The target is chloroplastic Protein THYLAKOID ASSEMBLY 8, from Pentapetalae.

Target sequence: MALSLSQTRPPSLSHSHTLSVIVPKRTFVSIRCGPRDNRGPLLKGRILSTEAIQSIQSLKRAHRTGVSLSLTLRPLRRLIKSDLISVLRELLRQDYCTLAVHVLSTLRTEYPPLDLVLYADIVNALTRNKEFDEIDRLIGEIDGIDQRSDDKALAKLIRAVVGAERRESVVRVYTLMRESGWGSESWEADEYVAEVLSKGLLRLGEPDLASQVSLKSSILKP

Starting minibinder sequence: GRGGDESDEDRREREERRRRRERLEGMTDAEQIQNAIEYAERQIRREEDEEEKAFLRFLKAYQEAAQRKYNGENPAAYERLQAQAQEILSQ

Here is the predicted structure of the unmutated complex.
Amino acid sequence: MALSLSQTRPPSLSHSHTLSVIVPKRTFVSIRCGPRDNRGPLLKGRILSTEAIQSIQSLKRAHRTGVSLSLTLRPLRRLIKSDLISVLRELLRQDYCTLAVHVLSTLRTEYPPLDLVLYADIVNALTRNKEFDEIDRLIGEIDGIDQRSDDKALAKLIRAVVGAERRESVVRVYTLMRESGWGSESWEADEYVAEVLSKGLLRLGEPDLASQVSLKSSILKP
Amino acid sequence: GRGGDESDEDRREREERRRRRERLEGMTDAEQIQNAIEYAERQIRREEDEEEKAFLRFLKAYQEAAQRKYNGENPAAYERLQAQAQEILSQ
């Protein structure tokens, strides 16, 4: 049916539709009474698409039932980047860290390069779940960190790994930075990144590396 | 990329995925909400399981409430449906 409306108006702000939608009875709802802020997947001002919500439910069902994730992961490739990030963050909020790592893998394949803030988010979730060896595995999978990285995201990642007390992983992040010229003319050392890194290295028992970082940033002032 | 033996079906899927992605990524937030409503409508028409259909109707109502909030209406309905969606997602 193709009706041409000669009266073009902005979309109506309101419909008389009732908002009484019957929630499916099979969906058992468990009330989670926790800290007030950021309790839900639907943070203030953020809206998950229908596809993103369906994807979360499909992944959780496959995880619960032990069915192969490959059949559920393939449709994730249809999601736009913002949806994939939303799925990832919701899975982390619910402590489905293994599923979140699979979604990160999809993001890495479909939308390179990955923002380091996503790695920081996963590290923070793994820390809450005391999965410290998985932090080291995740950091070990990073191929490179270079000057295209946002300094705030890099600092967040360093803080997350330092907060998890993963000495070898902090050293690896610094190694990747150095290999790309961090602290040279090609990649000037950001003062905040240097502060977070040097303090973290010192706290974790790497005083020589902490000193190197300080020298590269010229933060040694009388 | 895959090796040199991508099937015609795989190539069509990859191209379809790329086109869809480009369209959706060019949308404003308002357009993405409307697209989510329309996607839910299409899924409701195809779905045969009554419980899944009821879930899709809930998701459509949630997106419609989000649309009204985005357009400046009182957000009370959106907040109720958002809380319900959060509880469902946490199952």

All complex structures and binding effects described here are computed predictions, not measurements.

## Design 1: R57V

Compared with the starting binder, which is the first reference, R57V in helix 3 is predicted to be strongly damaging. Binder R57 only grazes target V21, and the valine variant cannot be placed reliably on the target. So marginal a contact does not explain the loss, although valine's low helix propensity may contribute.

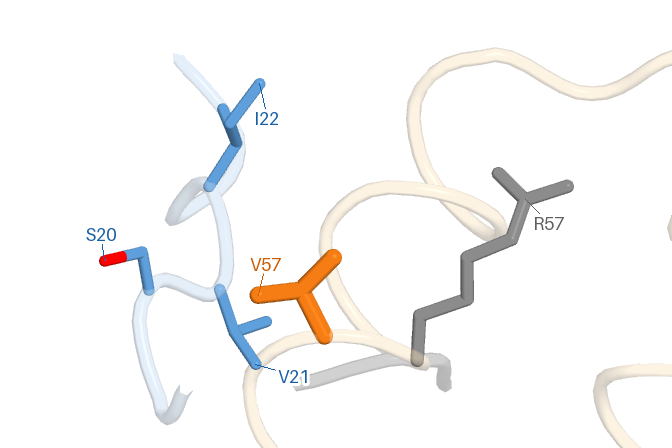
R57V overlaid on the reference pose near target S20, V21 and I22, with the old side chain gray, the new one orange and target residues blue. Here and below, any dashes link polar atoms that lie close in one sampled model; the text follows the consensus of the predictions, so the two can differ.

## Design 2: Q91I

Computed binding goes down sharply with Q91I, at the binder's C-terminus. In the reference, the Q91 backbone hydrogen-bonds to target K60, whereas the variant yields no dependable complex. Isoleucine has the same backbone, so this contact alone does not account for the result. The reference stands.

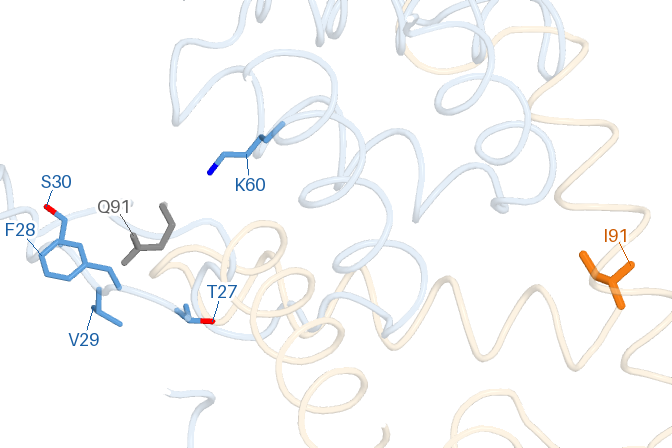
Q91I on the reference pose, with target T27 to S30 and K60.

## Design 3: R21Y/Q32V/E87M

R21Y/Q32V/E87M, spanning helices 1, 2 and 4, is predicted to be highly damaging. Binder R21 forms a salt bridge with target E110, and both hydrogen-bonds to and rests against target Y111. Binder Q32 brushes target I80, and binder E87 has no stable partner. The variant's binding mode is uncertain. Losing R21 is a plausible cause, but this design cannot separate the mutations, and none is kept.

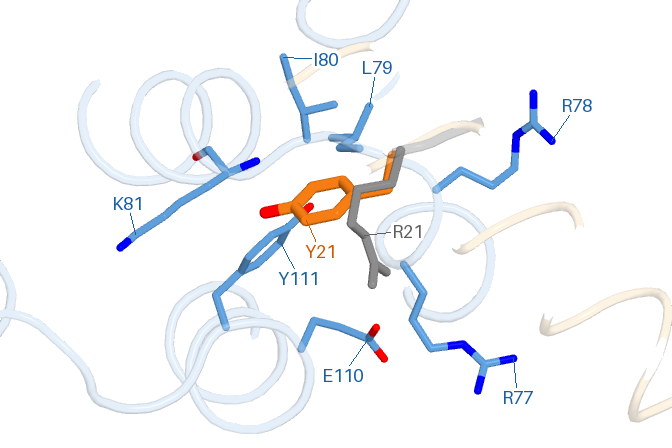
R21Y on the reference pose, with target R77 to K81, E110 and Y111.

## Design 4: E73H

The loop mutation E73H is predicted to be tolerated, leaving binding about level. Neither side chain engages the target consistently. The pose shifts, bringing binder L56 against target Q54 and separating binder I88 from target V23. The starting binder remains the reference.

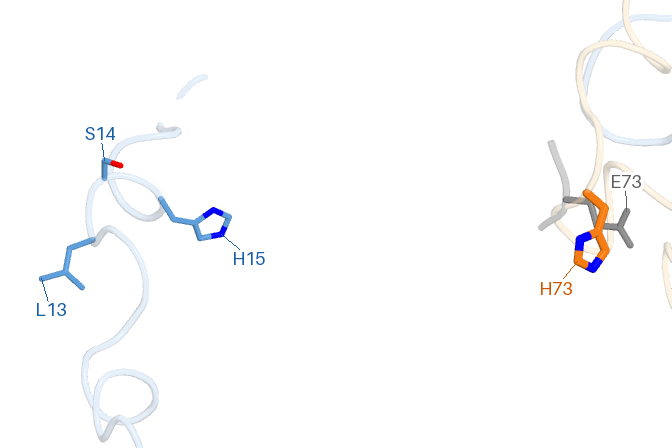
E73H, shown with target L13, S14 and H15.

## Design 5: A36S

With A36S in helix 2, computed binding goes up substantially. Binder A36 hydrogen-bonds to target T50 through its main chain. Serine keeps that bond, adds one from its hydroxyl to the T50 backbone and sits against target S49, while the adjusted pose parts binder I88 from target V23. Target T50 lies at the start of a helix, where backbone groups often lack partners, so a small hydroxyl probably suits the site. This design becomes the reference.

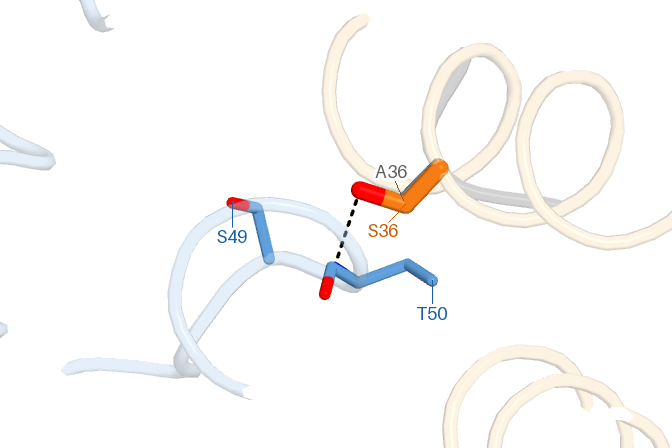
A36S beside target S49 and T50, with the old binder overlaid on the new pose.

## Design 6: Q32R/E52D/S90A

The combination Q32R/E52D/S90A, in helices 2, 3 and 4, is predicted to be damaging. Binder R32 gains a hydrogen bond to target S82 and a salt bridge with target D83. However, the shorter D52 loses the salt bridge that binder E52 makes with target R61, and position 90 stays peripheral. Packing of binder S36 on target S49 and binder L89 on target Q57 also disappears. The losses may outweigh the new bonds, and the set is dropped.

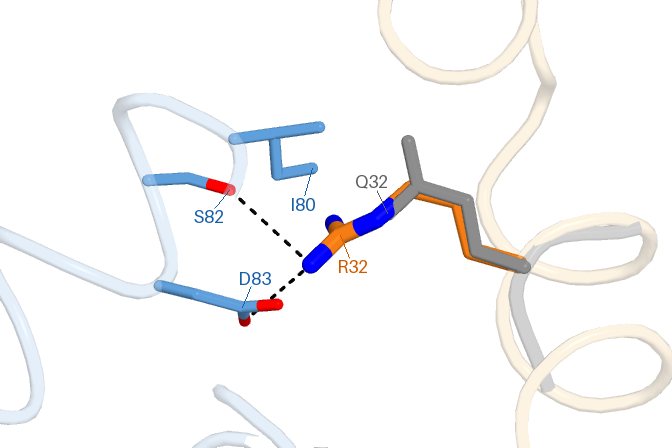
Q32R with target I80, S82 and D83, the old binder overlaid on the new pose.

## Design 7: L59S

Computed binding is essentially unchanged by L59S in helix 3. Leucine lies against target T50 and I53, whereas serine hydrogen-bonds to T50. Binder S36 and L89 also lose their packing on target S49 and I56, respectively. The polar bond may compensate for the lost packing, but the reference keeps L59.

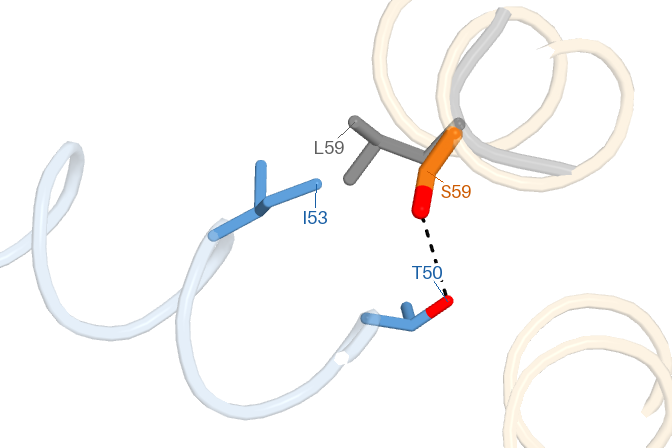
L59S with target T50 and I53, the old binder overlaid on the new pose.

## Design 8: Q63S

Q63S, also in helix 3, is predicted to be severely damaging. Glutamine reaches the backbone of target loop residue L48 and hydrogen-bonds to it. Serine bonds to target T50 instead, and the binder adopts a different pose. The bond to L48 may therefore help set the binder's orientation, and Q63 stays.

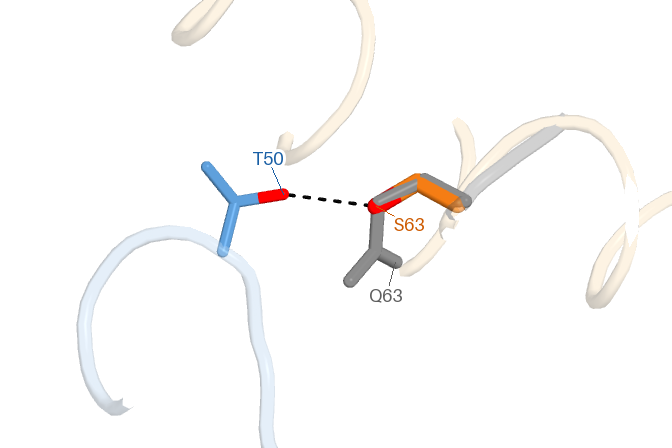
Q63S with target T50, the old binder overlaid on the new pose.

## Design 9: L56P

Introducing L56P into helix 3 sends computed binding steeply down. Binder L56 makes only glancing contact with target Q54, yet the variant has no reliable docking arrangement. Proline lacks a backbone amide hydrogen and probably distorts the helix that carries binder L59 and Q63. The mutation is discarded.

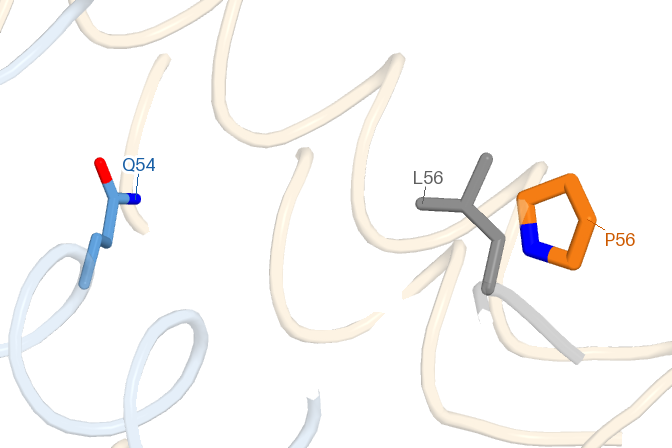
L56P next to target Q54.

## Design 10: L24I

L24I in helix 1 is predicted to be advantageous. Both isomers make hydrophobic contact with target I80, but the pose shifts and binder R21 now also lies along target R78, L79 and I80. The benefit may thus be indirect, with the altered branching seating helix 1 more closely. The reference now carries L24I/A36S.

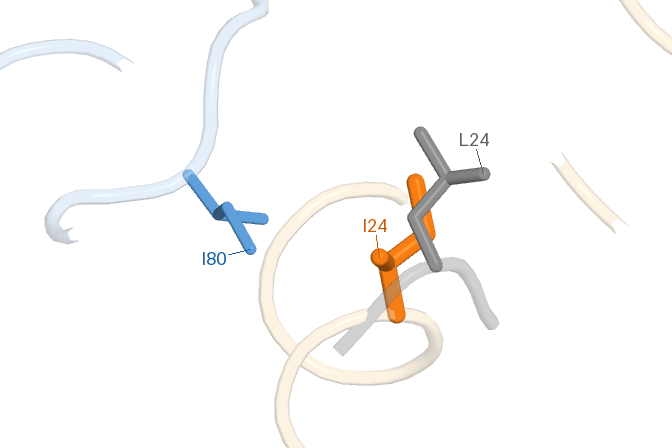
L24I next to target I80.

## Design 11: R17Y

R17Y in helix 1 is predicted to be tolerated, with no clear gain. Binder R17 rests against target R77 and R78 and pairs with target E110, but puts its positive charge near that of R77. Tyrosine preserves the packing while removing both the attraction and the repulsion, which may roughly cancel. The reference is unchanged.

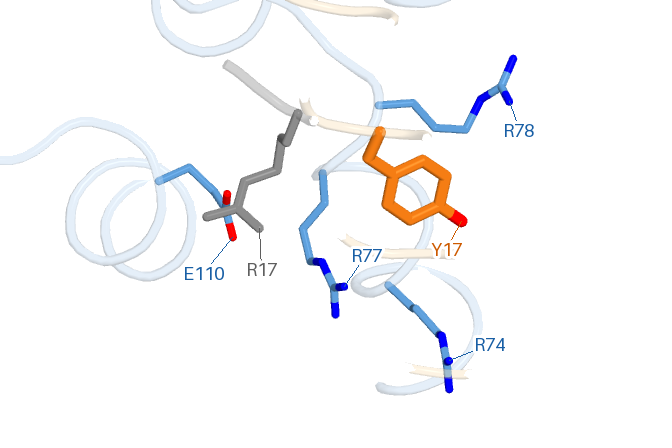
R17Y among target R74, R77, R78 and E110.

## Design 12: E13Y/N74F/A76Y

Computed binding goes down with E13Y/N74F/A76Y. In helix 1, binder E13 forms a salt bridge with target R74, whereas tyrosine merely skims target R74 and R77. Binder positions 74 (loop) and 76 (helix 4) make no lasting contact before or after. Binder E25 also loses its hydrogen bond to target Y111, and binder Y78 leaves target I47. The missing charge pair is a likely contributor, though it is not tested alone. None of these mutations is carried forward.

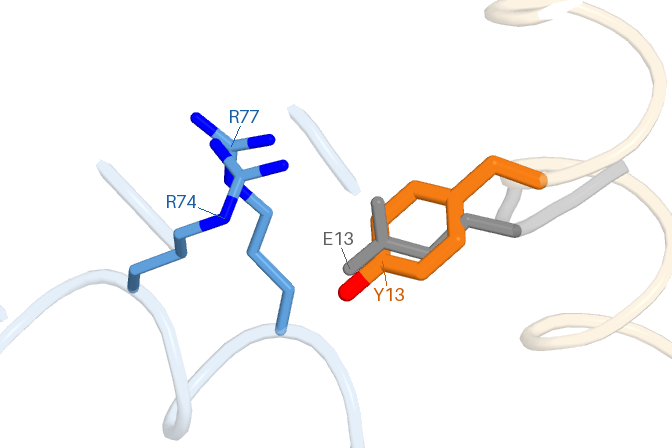
E13Y with target R74 and R77, the old binder overlaid on the new pose.

## Design 13: Q63F

In helix 3, Q63F is predicted to be damaging. The ring touches target I47, L48, S49, T50 and I53 but cannot hydrogen-bond to the L48 backbone. Binder S36 and Y62 also lose their packing on target S49 and I53, respectively. Together with Q63S, this suggests that the position needs both reach and a polar tip, and glutamine is retained.

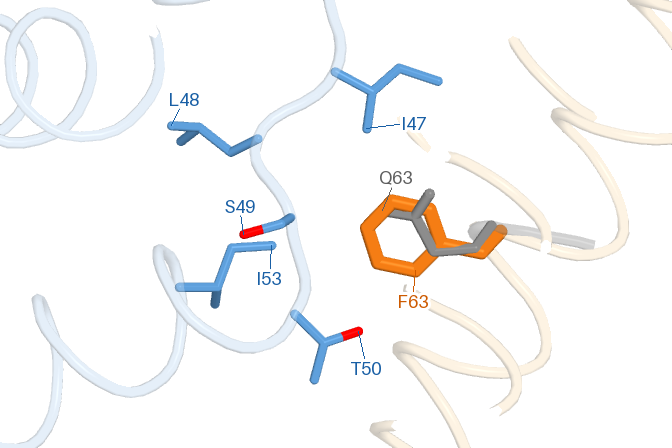
Q63F with target I47 to T50 and I53, the old binder overlaid on the new pose.

## Design 14: R21W

R21W in helix 1 brings computed binding far down. Binder R21 lies along target R78, L79, I80 and Y111, pairs with E110, and hydrogen-bonds to Y111 and the R77 backbone. Tryptophan contacts target I80, K81 and Y111 without any of those polar bonds, and binder E25 loses its hold on target I80 and K81. Aromatic bulk appears to be a poor substitute for this network, so R21 stays.

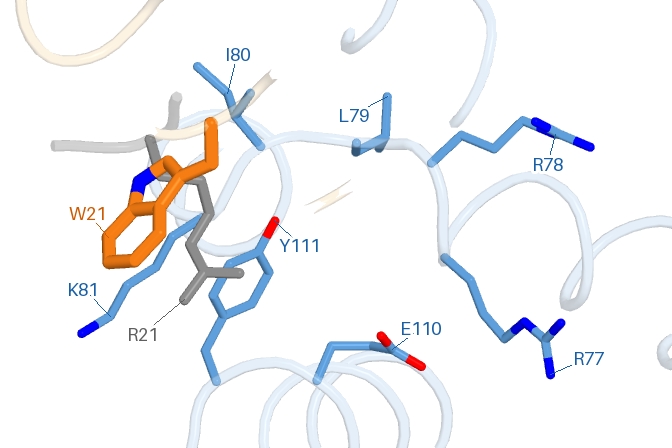
R21W among target R77 to K81, E110 and Y111.

## Design 15: R21Y

On its own, R21Y is predicted to be strongly damaging. Tyrosine rests against target I80 and K81, reproducing neither the salt bridge nor the hydrogen bonds of arginine. The pairing of binder E13 with target R74 is lost too. Both aromatic variants point to a need for a long cationic side chain, and R21Y may have contributed to the result of design 3. The reference stands.

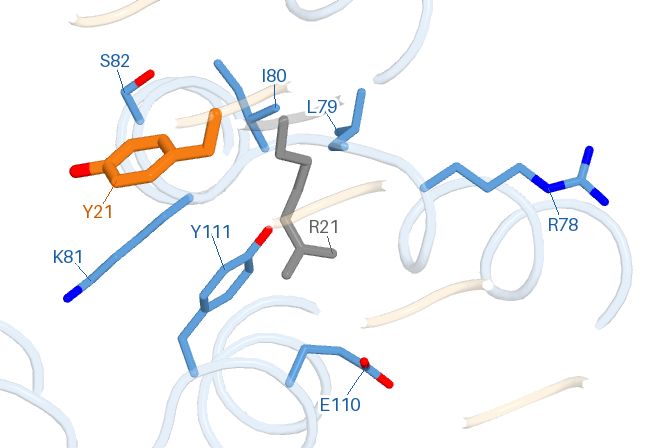
R21Y among target R78 to S82, E110 and Y111.

## Design 16: R17D/D29Q/A85L

Computed binding goes up with R17D/D29Q/A85L. In helix 1, binder D17 gives up arginine's pairing with target E110 but replaces the like-charge approach to target R77 with a salt bridge. Binder positions 29 and 85 previously had no stable contacts. Now Q29 in helix 2 brushes target G45 to I47, and L85 in helix 4 meets target I53, which binder L89 leaves. In the shifted pose, binder D10 pairs with target R74, while binder R14 lies against target R77 despite their like charges. Charge matching and hydrophobic packing may both help, but no mutation is isolated. All three enter the reference.

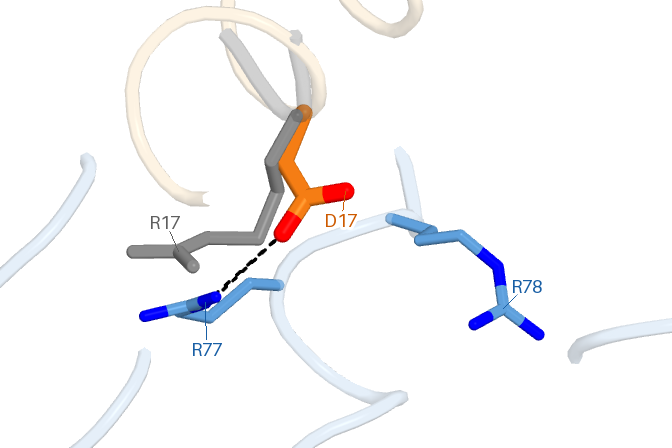
R17D with target R77 and R78, the old binder overlaid on the new pose.

## Overall best design

The best design is R17D/L24I/D29Q/A36S/A85L, with a confidently modelled interface and computed binding far above that of the start.

Final sequence: GRGGDESDEDRREREEDRRRRERIEGMTQAEQIQNSIEYAERQIRREEDEEEKAFLRFLKAYQEAAQRKYNGENPAAYERLQAQLQEILSQ

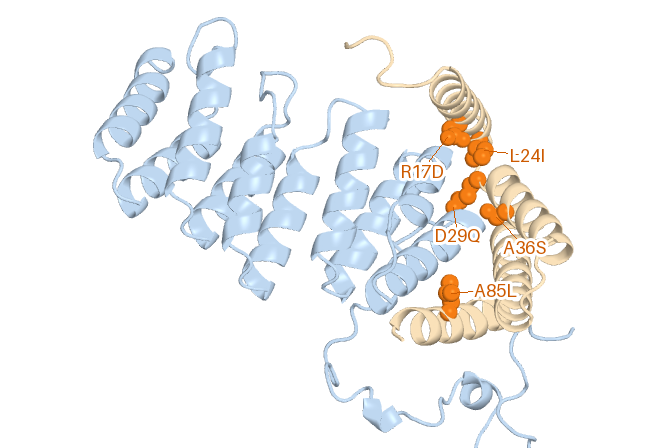
The final complex, with the target pale blue, the binder pale orange and side chains that differ from the start as orange spheres.

## What the predictions favor

Along binder helix 1, the predictions favor acidic residues facing the target's arginines: D10 and E13 opposite target R74, and D17 opposite target R77, although the evidence comes from combined mutations. Binder position 21 calls for arginine, which links target E110, Y111 and the R77 backbone. Nearby, binder R20 pairs with target E51, and isoleucine is preferred to leucine at position 24 against target I80.

Around target L48 to T50, the favored side chains are polar and sized to reach the backbone: serine at binder position 36 and glutamine at 63. Hydrophobic and aromatic residues surround them in the model. Binder Y39 covers target T50 and E51, binder L59, Y62 and L85 cover target I53, and binder A66, Y70 and Y78 cover target I47, though position 59 also accepts serine. Farther along, binder L89 rests on target I56 and Q57, and binder E52 pairs with target R61.

The predictions disfavor aromatics at binder position 21, serine or phenylalanine at 63, and proline at 56 within helix 3. R57V and Q91I are also disfavored, for reasons the contacts leave unclear.